Design review of a minibinder against a sigma-32 factor-like protein

The target was an RNA polymerase sigma-32 factor-like protein from Ramlibacter tataouinensis, possibly a single domain of it: MVRDQDDIAIAFSLWEQARKELAEAENRLYDRRKANTDPKALDVLDAEIAVLRVRADRLLGQAIEALREQANKLSGGQRRPDRPGKKN

The starting design was a 94-residue minibinder: GPEEVSEEGREALAEFREFYRRVRRSGVDVERARRVLREHAEEAEEVAELLEEQAEENRGDPEVRRRLERNARLATQLKRTMGDDLRARYARLQ

Here is the predicted structure of the unmutated complex.
């Protein structure tokens, strides 16, 4: 239980950091496009943003999954209704 | 000469083509990013609803209920943050 809450806090911290790094890189790209920066420098920044997006997306999914896993553990497992809805 | 494409002209054309490809690639990346965030926002909402339901089922255990309610608020905060990011990034990248 205590370890599970620490896992959630770690997952949120990692995602928030990745989110900030992505946003900073996107802001830098925006500023350099307005300044008509060398196209080759823009290519390097585009590649960096692509990597940061993949990382941020992965960490976001991990944060959501950490919350889902704790819900299952704290409730002693998933309970199914007698007549399930659209999705179990 | 004027009947030939100069070295500067060829380089300028290549730069236009590469810039055009980069703009097109960026637009595709934005749509993929929007779709991924939208899907995660739906998952975060589902998790928030699950956690709130489980908190009600555990109202007889105040420590467990409190943790479930806290995590439900975190899931809701994730959904809200993703919505804010979509609006902020979409406006800037377009």
């Amino acid at each position: 239980m205590v370890r599970d809450q620490d896992d959630i806090a770690i997952a949120f911290s990692l995602w928030e950091q990745a989110r900030k790094e992505l946003a900073e890189a996107e802001n830098r790209l925006y500023d350099r496009r307005k300044a008509n920066t060398d196209p080759k420098a823009l290519d390097v920044l585009d590649a960096e943003i692509a990597v940061l997006r993949v990382r941020a997306d992965r960490l976001l999914g991990q944060a959501i999954e950490a919350l889902r896993e704790q819900a299952n553990k704290l409730s002693g497992g998933q309970r199914r209704p007698d007549r399930p809805g659209k999705k179990n | 000469g004027p009947e030939e494409v100069s070295e500067e002209g060829r380089e300028a054309l290549a730069e236009f083509r590469e810039f055009y490809r980069r703009v097109r690639r960026s637009g595709v990346d934005v749509e993929r990013a929007r779709r991924v965030l939208r899907e995660h926002a739906e998952e975060a909402e589902e998790v928030a609803e699950l956690l709130e339901e489980q908190a009600e089922e555990n109202r007889g255990d105040p420590e467990v209920r409190r943790r479930l309610e806290r995590n439900a608020r975190l899931a809701t905060q994730l959904k809200r943050t993703m919505g804010d990011d979509l609006r902020a990034r979409y406006a800037r990248l377009q």

The site lay mostly on the target's helices. Target F12, W15, L60, I64, L67, A71 and L74 formed a hydrophobic strip, bordered by polar groups including Q5, R19, E26, N27, D57 and Q70. The binder met it with two helices, the first bearing positions 40 to 54 and the second 67 to 92. Binding was never measured; all structures and effects here came from a prediction model.

Each trial was compared with the working design, the best up to that point. Residues belong to the binder unless marked as the target's.

1. E43D/L68A/R89Y changed residues that lay against target I64, lay against target L74 and formed a salt bridge with target E26, respectively. Predicted binding was essentially unchanged, and the starting design stayed. The pose shifted and all three replacements only grazed the target, but E46 gained a salt bridge with target R68, which may have offset the losses.

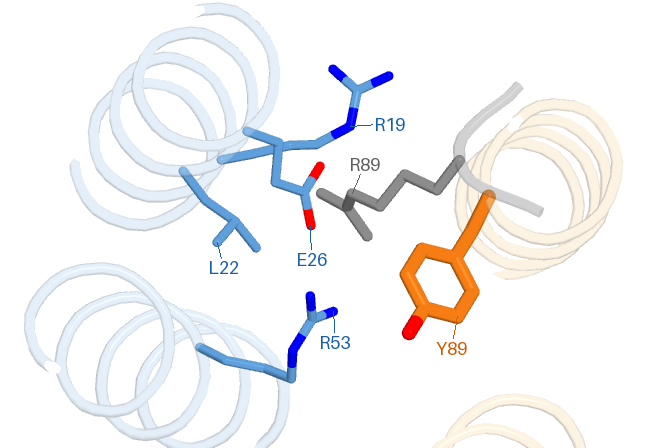
R89Y is shown near target R19, E26 and R53, with the old side chain gray, the new one orange and target residues blue. Here and below, any dashes link polar atoms that lie close in one sampled model; the discussion ignores those that don't recur across predictions.

2. R67L/M82Y altered two second-helix residues, which touched target M1 and L60, respectively. Predicted affinity decreased sharply. The model could not place the binder with confidence, leaving no contacts to interpret; a rigid aromatic ring may have fitted poorly where flexible methionine had been.

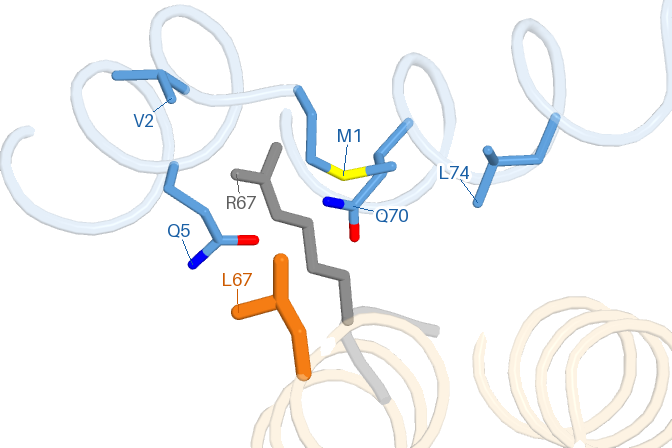
R67L is shown with target M1, V2, Q5, Q70 and L74.

3. L51F/Q54I replaced first-helix residues that both rested on target A71, with Q54 also reaching target S75. The pair was predicted to impair binding severely, and no reliable pose emerged. Alanine lets a neighboring helix approach closely, so a ring or a beta-branched side chain may have crowded this spot.

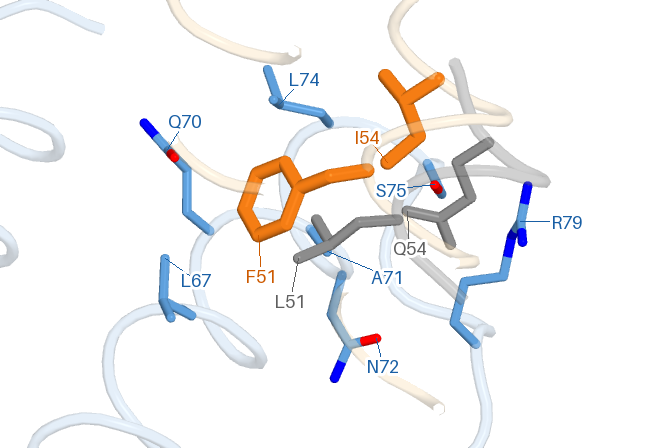
Q54I and L51F appear beside target L67, A71, L74 and S75.

4. E43W/Q54M/R89Y changed the contacts with target I64, with target A71 and S75, and with target E26. Predicted binding was greatly reduced, and the binder's placement was uncertain. Since R89Y had been tolerated in trial 1, the tryptophan and methionine were the likelier causes.

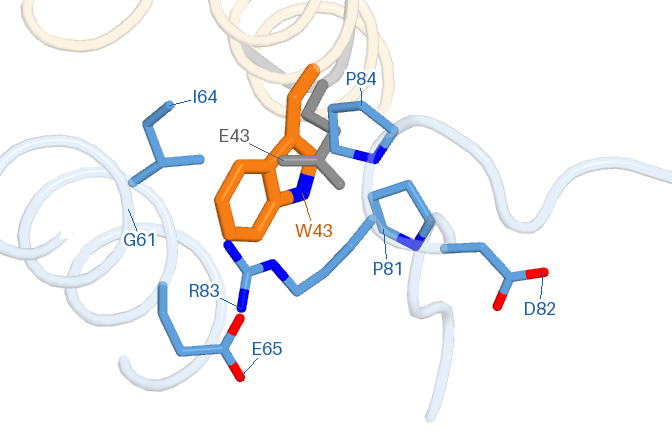
E43W is drawn with target G61, I64 and E65.

5. H40R/L78I mutated a histidine lying on target L60 and I64 and a leucine lying on target F12 and W15. Predicted affinity increased, and this became the working design. R40 kept the histidine's packing while adding a salt bridge and a backbone hydrogen bond to target D57. I78 touched target F12, W15, L60 and I64, spanning the hydrophobic strip. Either charge pairing or fuller packing could explain the gain; the mutations were not tested apart.

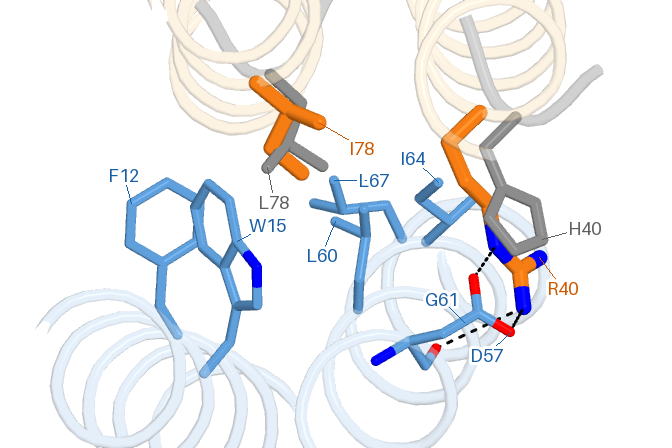
L78I and H40R are shown among target F12, W15, D57, L60 and I64.

6. R25M/L51P changed an arginine with no stable target contact and the leucine on target A71. Predicted binding fell steeply, with no dependable pose. Proline lacks the backbone NH needed within a helix and probably distorted this part of the binding face.

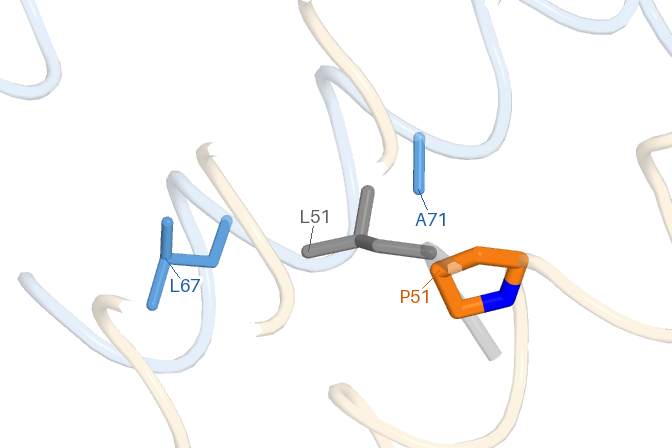
L51P is shown beside target L67 and A71.

7. R22L/R40N/Y90N replaced the salt-bridge partners of target D43 and D57, along with a tyrosine hydrogen-bonded to target E26. The combination was predicted to impair binding. In a shifted pose, L22 and N90 had no lasting contacts, while N40 kept the packing and backbone hydrogen bond without the salt bridge. Lost charge pairing plausibly contributed.

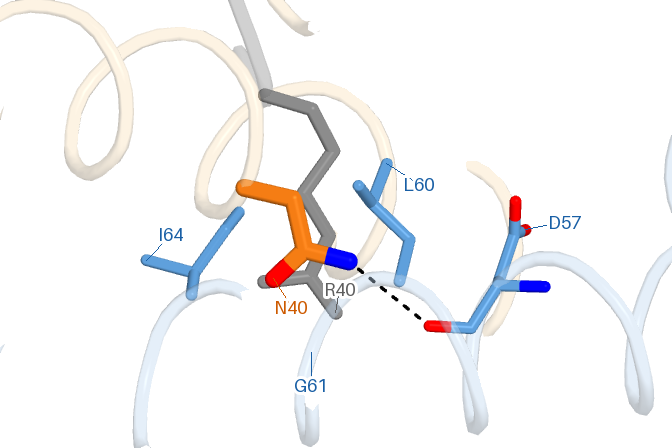
R40N is drawn with target D57, L60, G61 and I64.

8. A44M/Y90W enlarged an alanine that just brushed target I64 and the tyrosine bonded to target E26. Predicted affinity stayed about level, and neither mutation was kept. M44 reached target F12 and I64, but W90 lost contact and some packing elsewhere disappeared, so gains and losses may have cancelled.

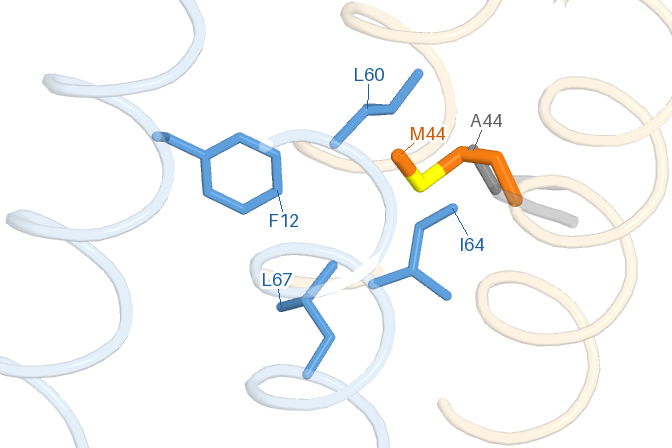
A44M appears with target F12, L60, I64 and L67.

9. R70Q/R89P removed an arginine that grazed target Q5 and another that paired with target E26, touched target A23 and sat near the like charge of target R19. Predicted binding was unchanged, so the working design stood. Neither replacement held a target contact. As in trial 1, the salt bridge from position 89 seemed dispensable, perhaps because nearby repulsion offset it.

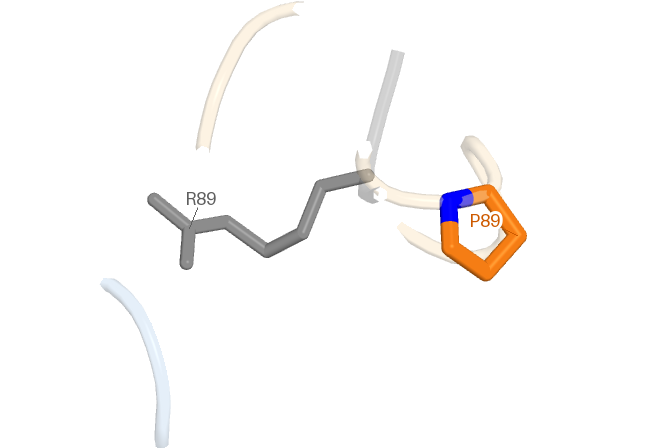
R89P is shown with the old binder laid onto the new pose and no target residue close enough to draw.

10. E18H/V30P/N71L changed a residue away from the target, one skimming target R53, and an asparagine that hydrogen-bonded to target Q5 and Q70 and touched target L67. Predicted affinity dropped markedly. The pose moved, and L71 packed against target I8, L67 and Q70 but could not supply the hydrogen bonds. Their loss, or helix distortion by P30, could have been responsible.

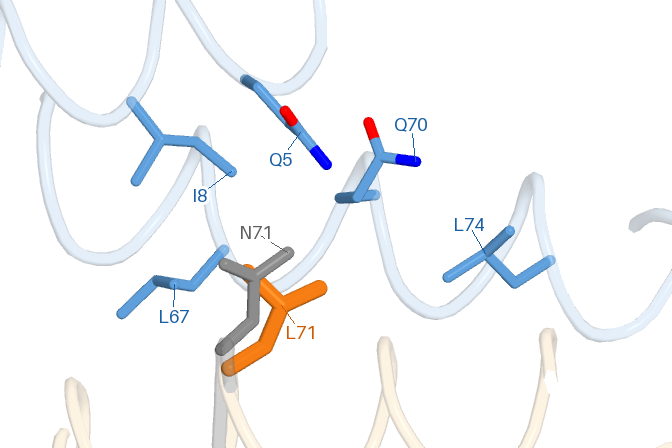
N71L is shown among target Q5, I8, L67 and Q70.

11. L37R/A41L/N58Y mutated two first-helix residues without regular target contacts and a loop residue that lightly touched target L74 and S75. Predicted binding was improved, and all three were carried forward. None of the new side chains made a stable target contact. Elsewhere, R67 gained packing on target Q5 and R92 on target N27, while R22 lost its salt bridge. The contacts did not clearly explain the gain, which may have been indirect.

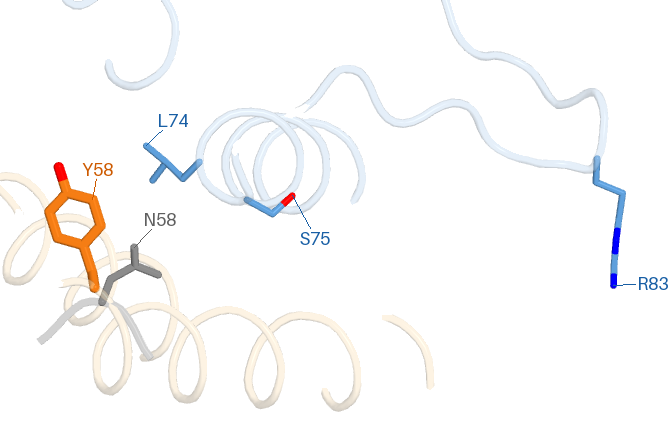
N58Y is drawn with target L74, S75 and R83.

12. R22E/R67L/T81L changed an arginine now free of the target, the arginine on target Q5 and a threonine on target W15 and R19. Predicted affinity decreased. L67 touched target M1 and Q5, and L81 kept the threonine's partners, but I78 lost target L60 and I64. The larger residue at 81 may have eased its neighbor off the strip.

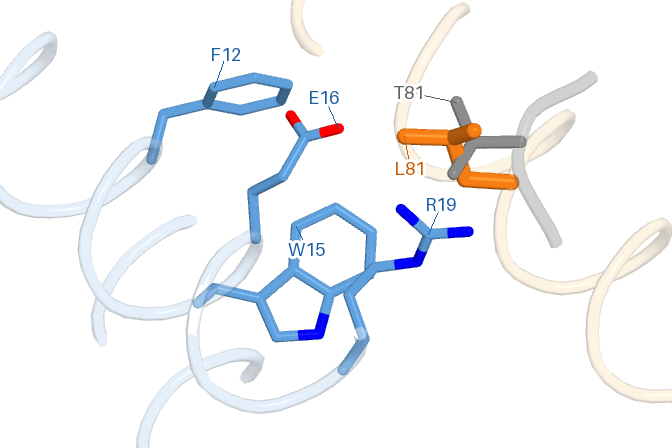
T81L appears beside target F12, W15, E16 and R19.

13. E43D/M82Y replaced the residues resting on target I64 and L60, respectively. The model predicted a large loss of binding. D43 traded its packing for a salt bridge with target R68, and Y82 still touched target L60. E43D had been tolerated in trial 1, whereas M82Y also featured in trial 2, making tyrosine the stronger suspect, though its contacts showed no clear defect.

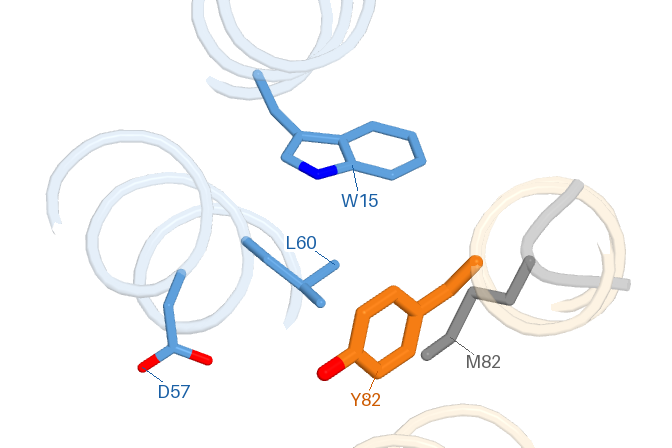
M82Y is shown with target W15, D57 and L60.

14. R40I/A44V changed the arginine that bonded to target D57 and lay across target L60 and G61, plus the alanine at the edge of target I64. Predicted binding was much reduced, and no trustworthy pose was found. Isoleucine could offer neither of arginine's polar interactions, a likely cost.

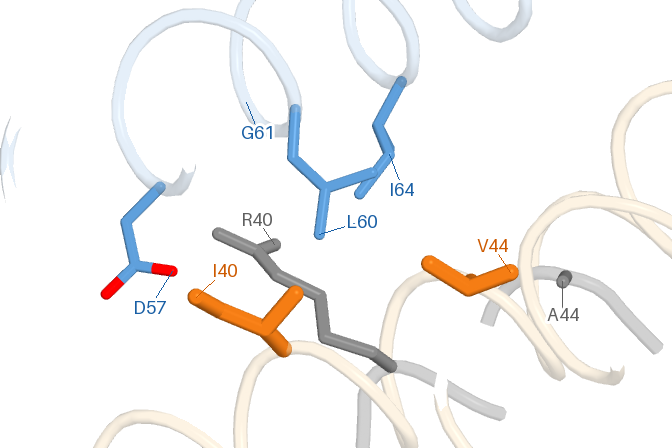
R40I and A44V are drawn with target D57, L60, G61 and I64.

15. D85Y/R89W/R92Q replaced the salt-bridge partners of target R19 and E26 and an arginine that hydrogen-bonded to target N27 and packed on target Y30. Together they were predicted to impair binding heavily. The pose shifted, and none of the three held contact. Position 89 had tolerated substitution before, so losing D85, R92 or the whole polar cluster probably mattered more.

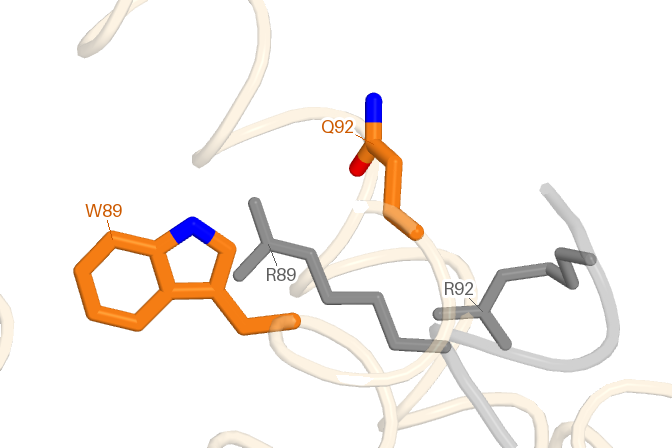
R92Q and R89W are shown with the old binder laid onto the new pose and no target residue within drawing range.

16. E31G/L51F/M82Y changed a noncontacting glutamate, the leucine on target L67 and A71, and the methionine on target L60. Predicted affinity decreased greatly. Both rings kept the old partners and F51 added target Q70, but the pose shifted and I78 lost target L60. The extra bulk may have disturbed the fit, and glycine may have weakened the first helix.

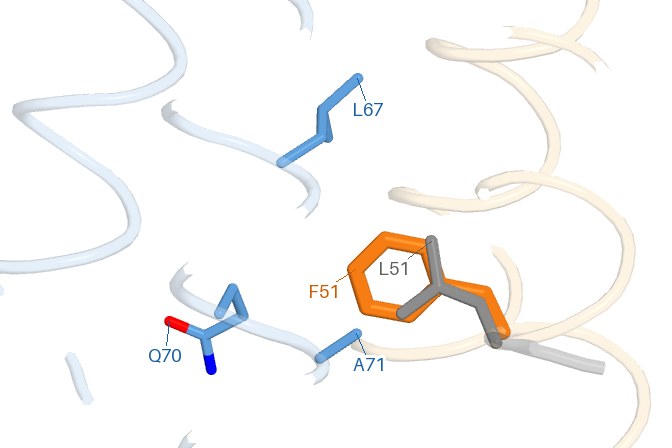
L51F appears with target L67, Q70 and A71.

17. L51Q/R92K mutated the leucine on target L67 and A71 and the arginine on target N27 and Y30. Predicted binding was reduced. K92 preserved the arginine's contacts, while Q51 kept target A71 but exchanged packing on target L67 for a hydrogen bond to its backbone. R40 also lost its salt bridge. A polar amide probably suited this hydrophobic patch less well than leucine.

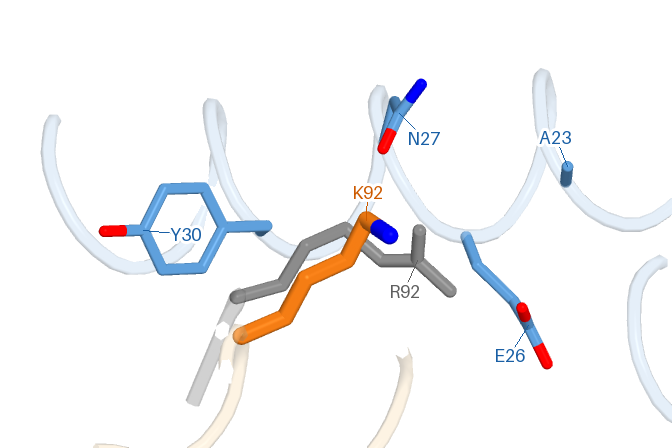
R92K is shown with target A23, E26, N27 and Y30.

18. R40V/L51W replaced the arginine paired with target D57 and the leucine covering target L67 and A71. Predicted affinity fell a long way, and the model settled on no credible pose. Both the lost charge and the oversized ring were plausible causes.

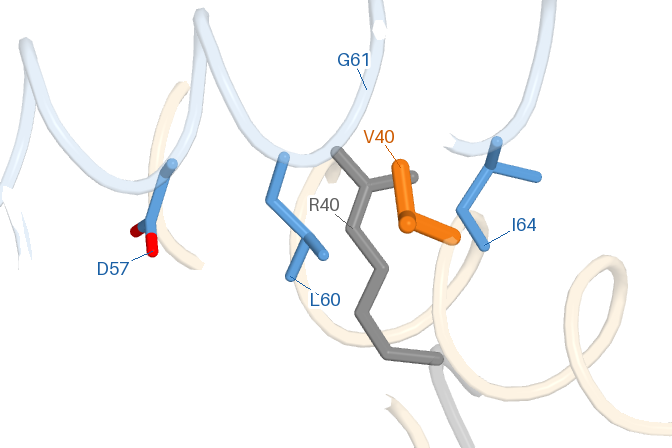
R40V is drawn beside target D57, L60, G61 and I64.

19. R40F/Q54E/T81G changed the partner of target D57, a glutamine that packed on target A71 and hydrogen-bonded to its backbone, and the threonine on target W15 and R19. Predicted binding was severely reduced, again without a reliable pose. Each could have cost an interaction: phenylalanine carries no charge, glutamate cannot normally donate a hydrogen bond, and glycine has no side chain to pack.

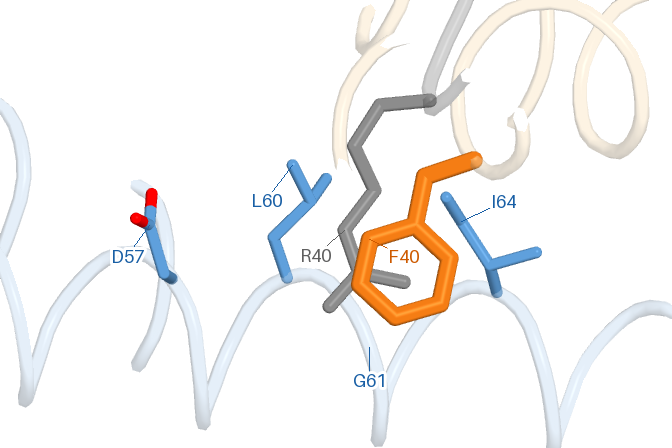
R40F appears with target D57, L60, G61 and I64.

The best design came from trial 11 and carried L37R/H40R/A41L/N58Y/L78I. Its predicted binding was far better than the starting design's, and its interface was modelled with confidence: GPEEVSEEGREALAEFREFYRRVRRSGVDVERARRVRRERLEEAEEVAELLEEQAEEYRGDPEVRRRLERNARLATQIKRTMGDDLRARYARLQ

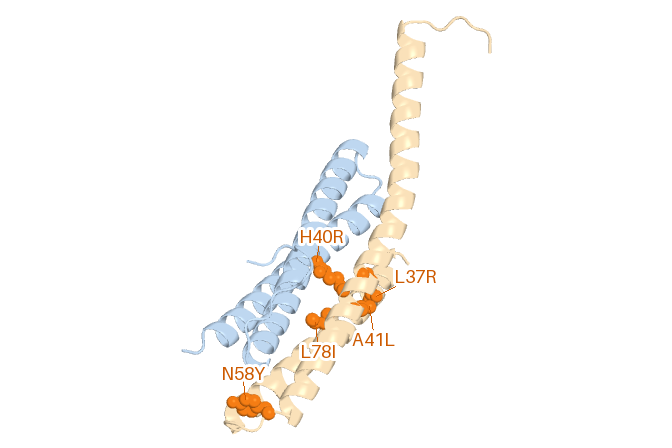
The final complex is shown with the target pale blue, the binder pale orange and the side chains that differ from the start as orange spheres.

Because every trial combined mutations, preferences at single positions remained inferences. The predictions favored aliphatic side chains along the target's hydrophobic strip: isoleucine at 78 across target F12, W15, L60 and I64, methionine at 82 on target L60, and leucine at 51 on target L67 and A71. V47, L50 and L74 supplied further packing but were never varied.

Around that strip, the predictions favored matched polar groups: arginine at 40 for target D57, glutamine at 54 for the backbone of target A71, asparagine at 71 for target Q5 and Q70, aspartate at 85 for target R19, and a long basic residue at 92 for target N27 and Y30. R67 and T81 also appeared worth keeping, as did R37, L41 and Y58 despite their lack of stable contacts. Position 89 was more forgiving. The changes to avoid, on these predictions, were aromatic, polar or proline residues at 51, tyrosine at 82, uncharged replacements for R40, and stripping the polar cluster from the end of the second helix.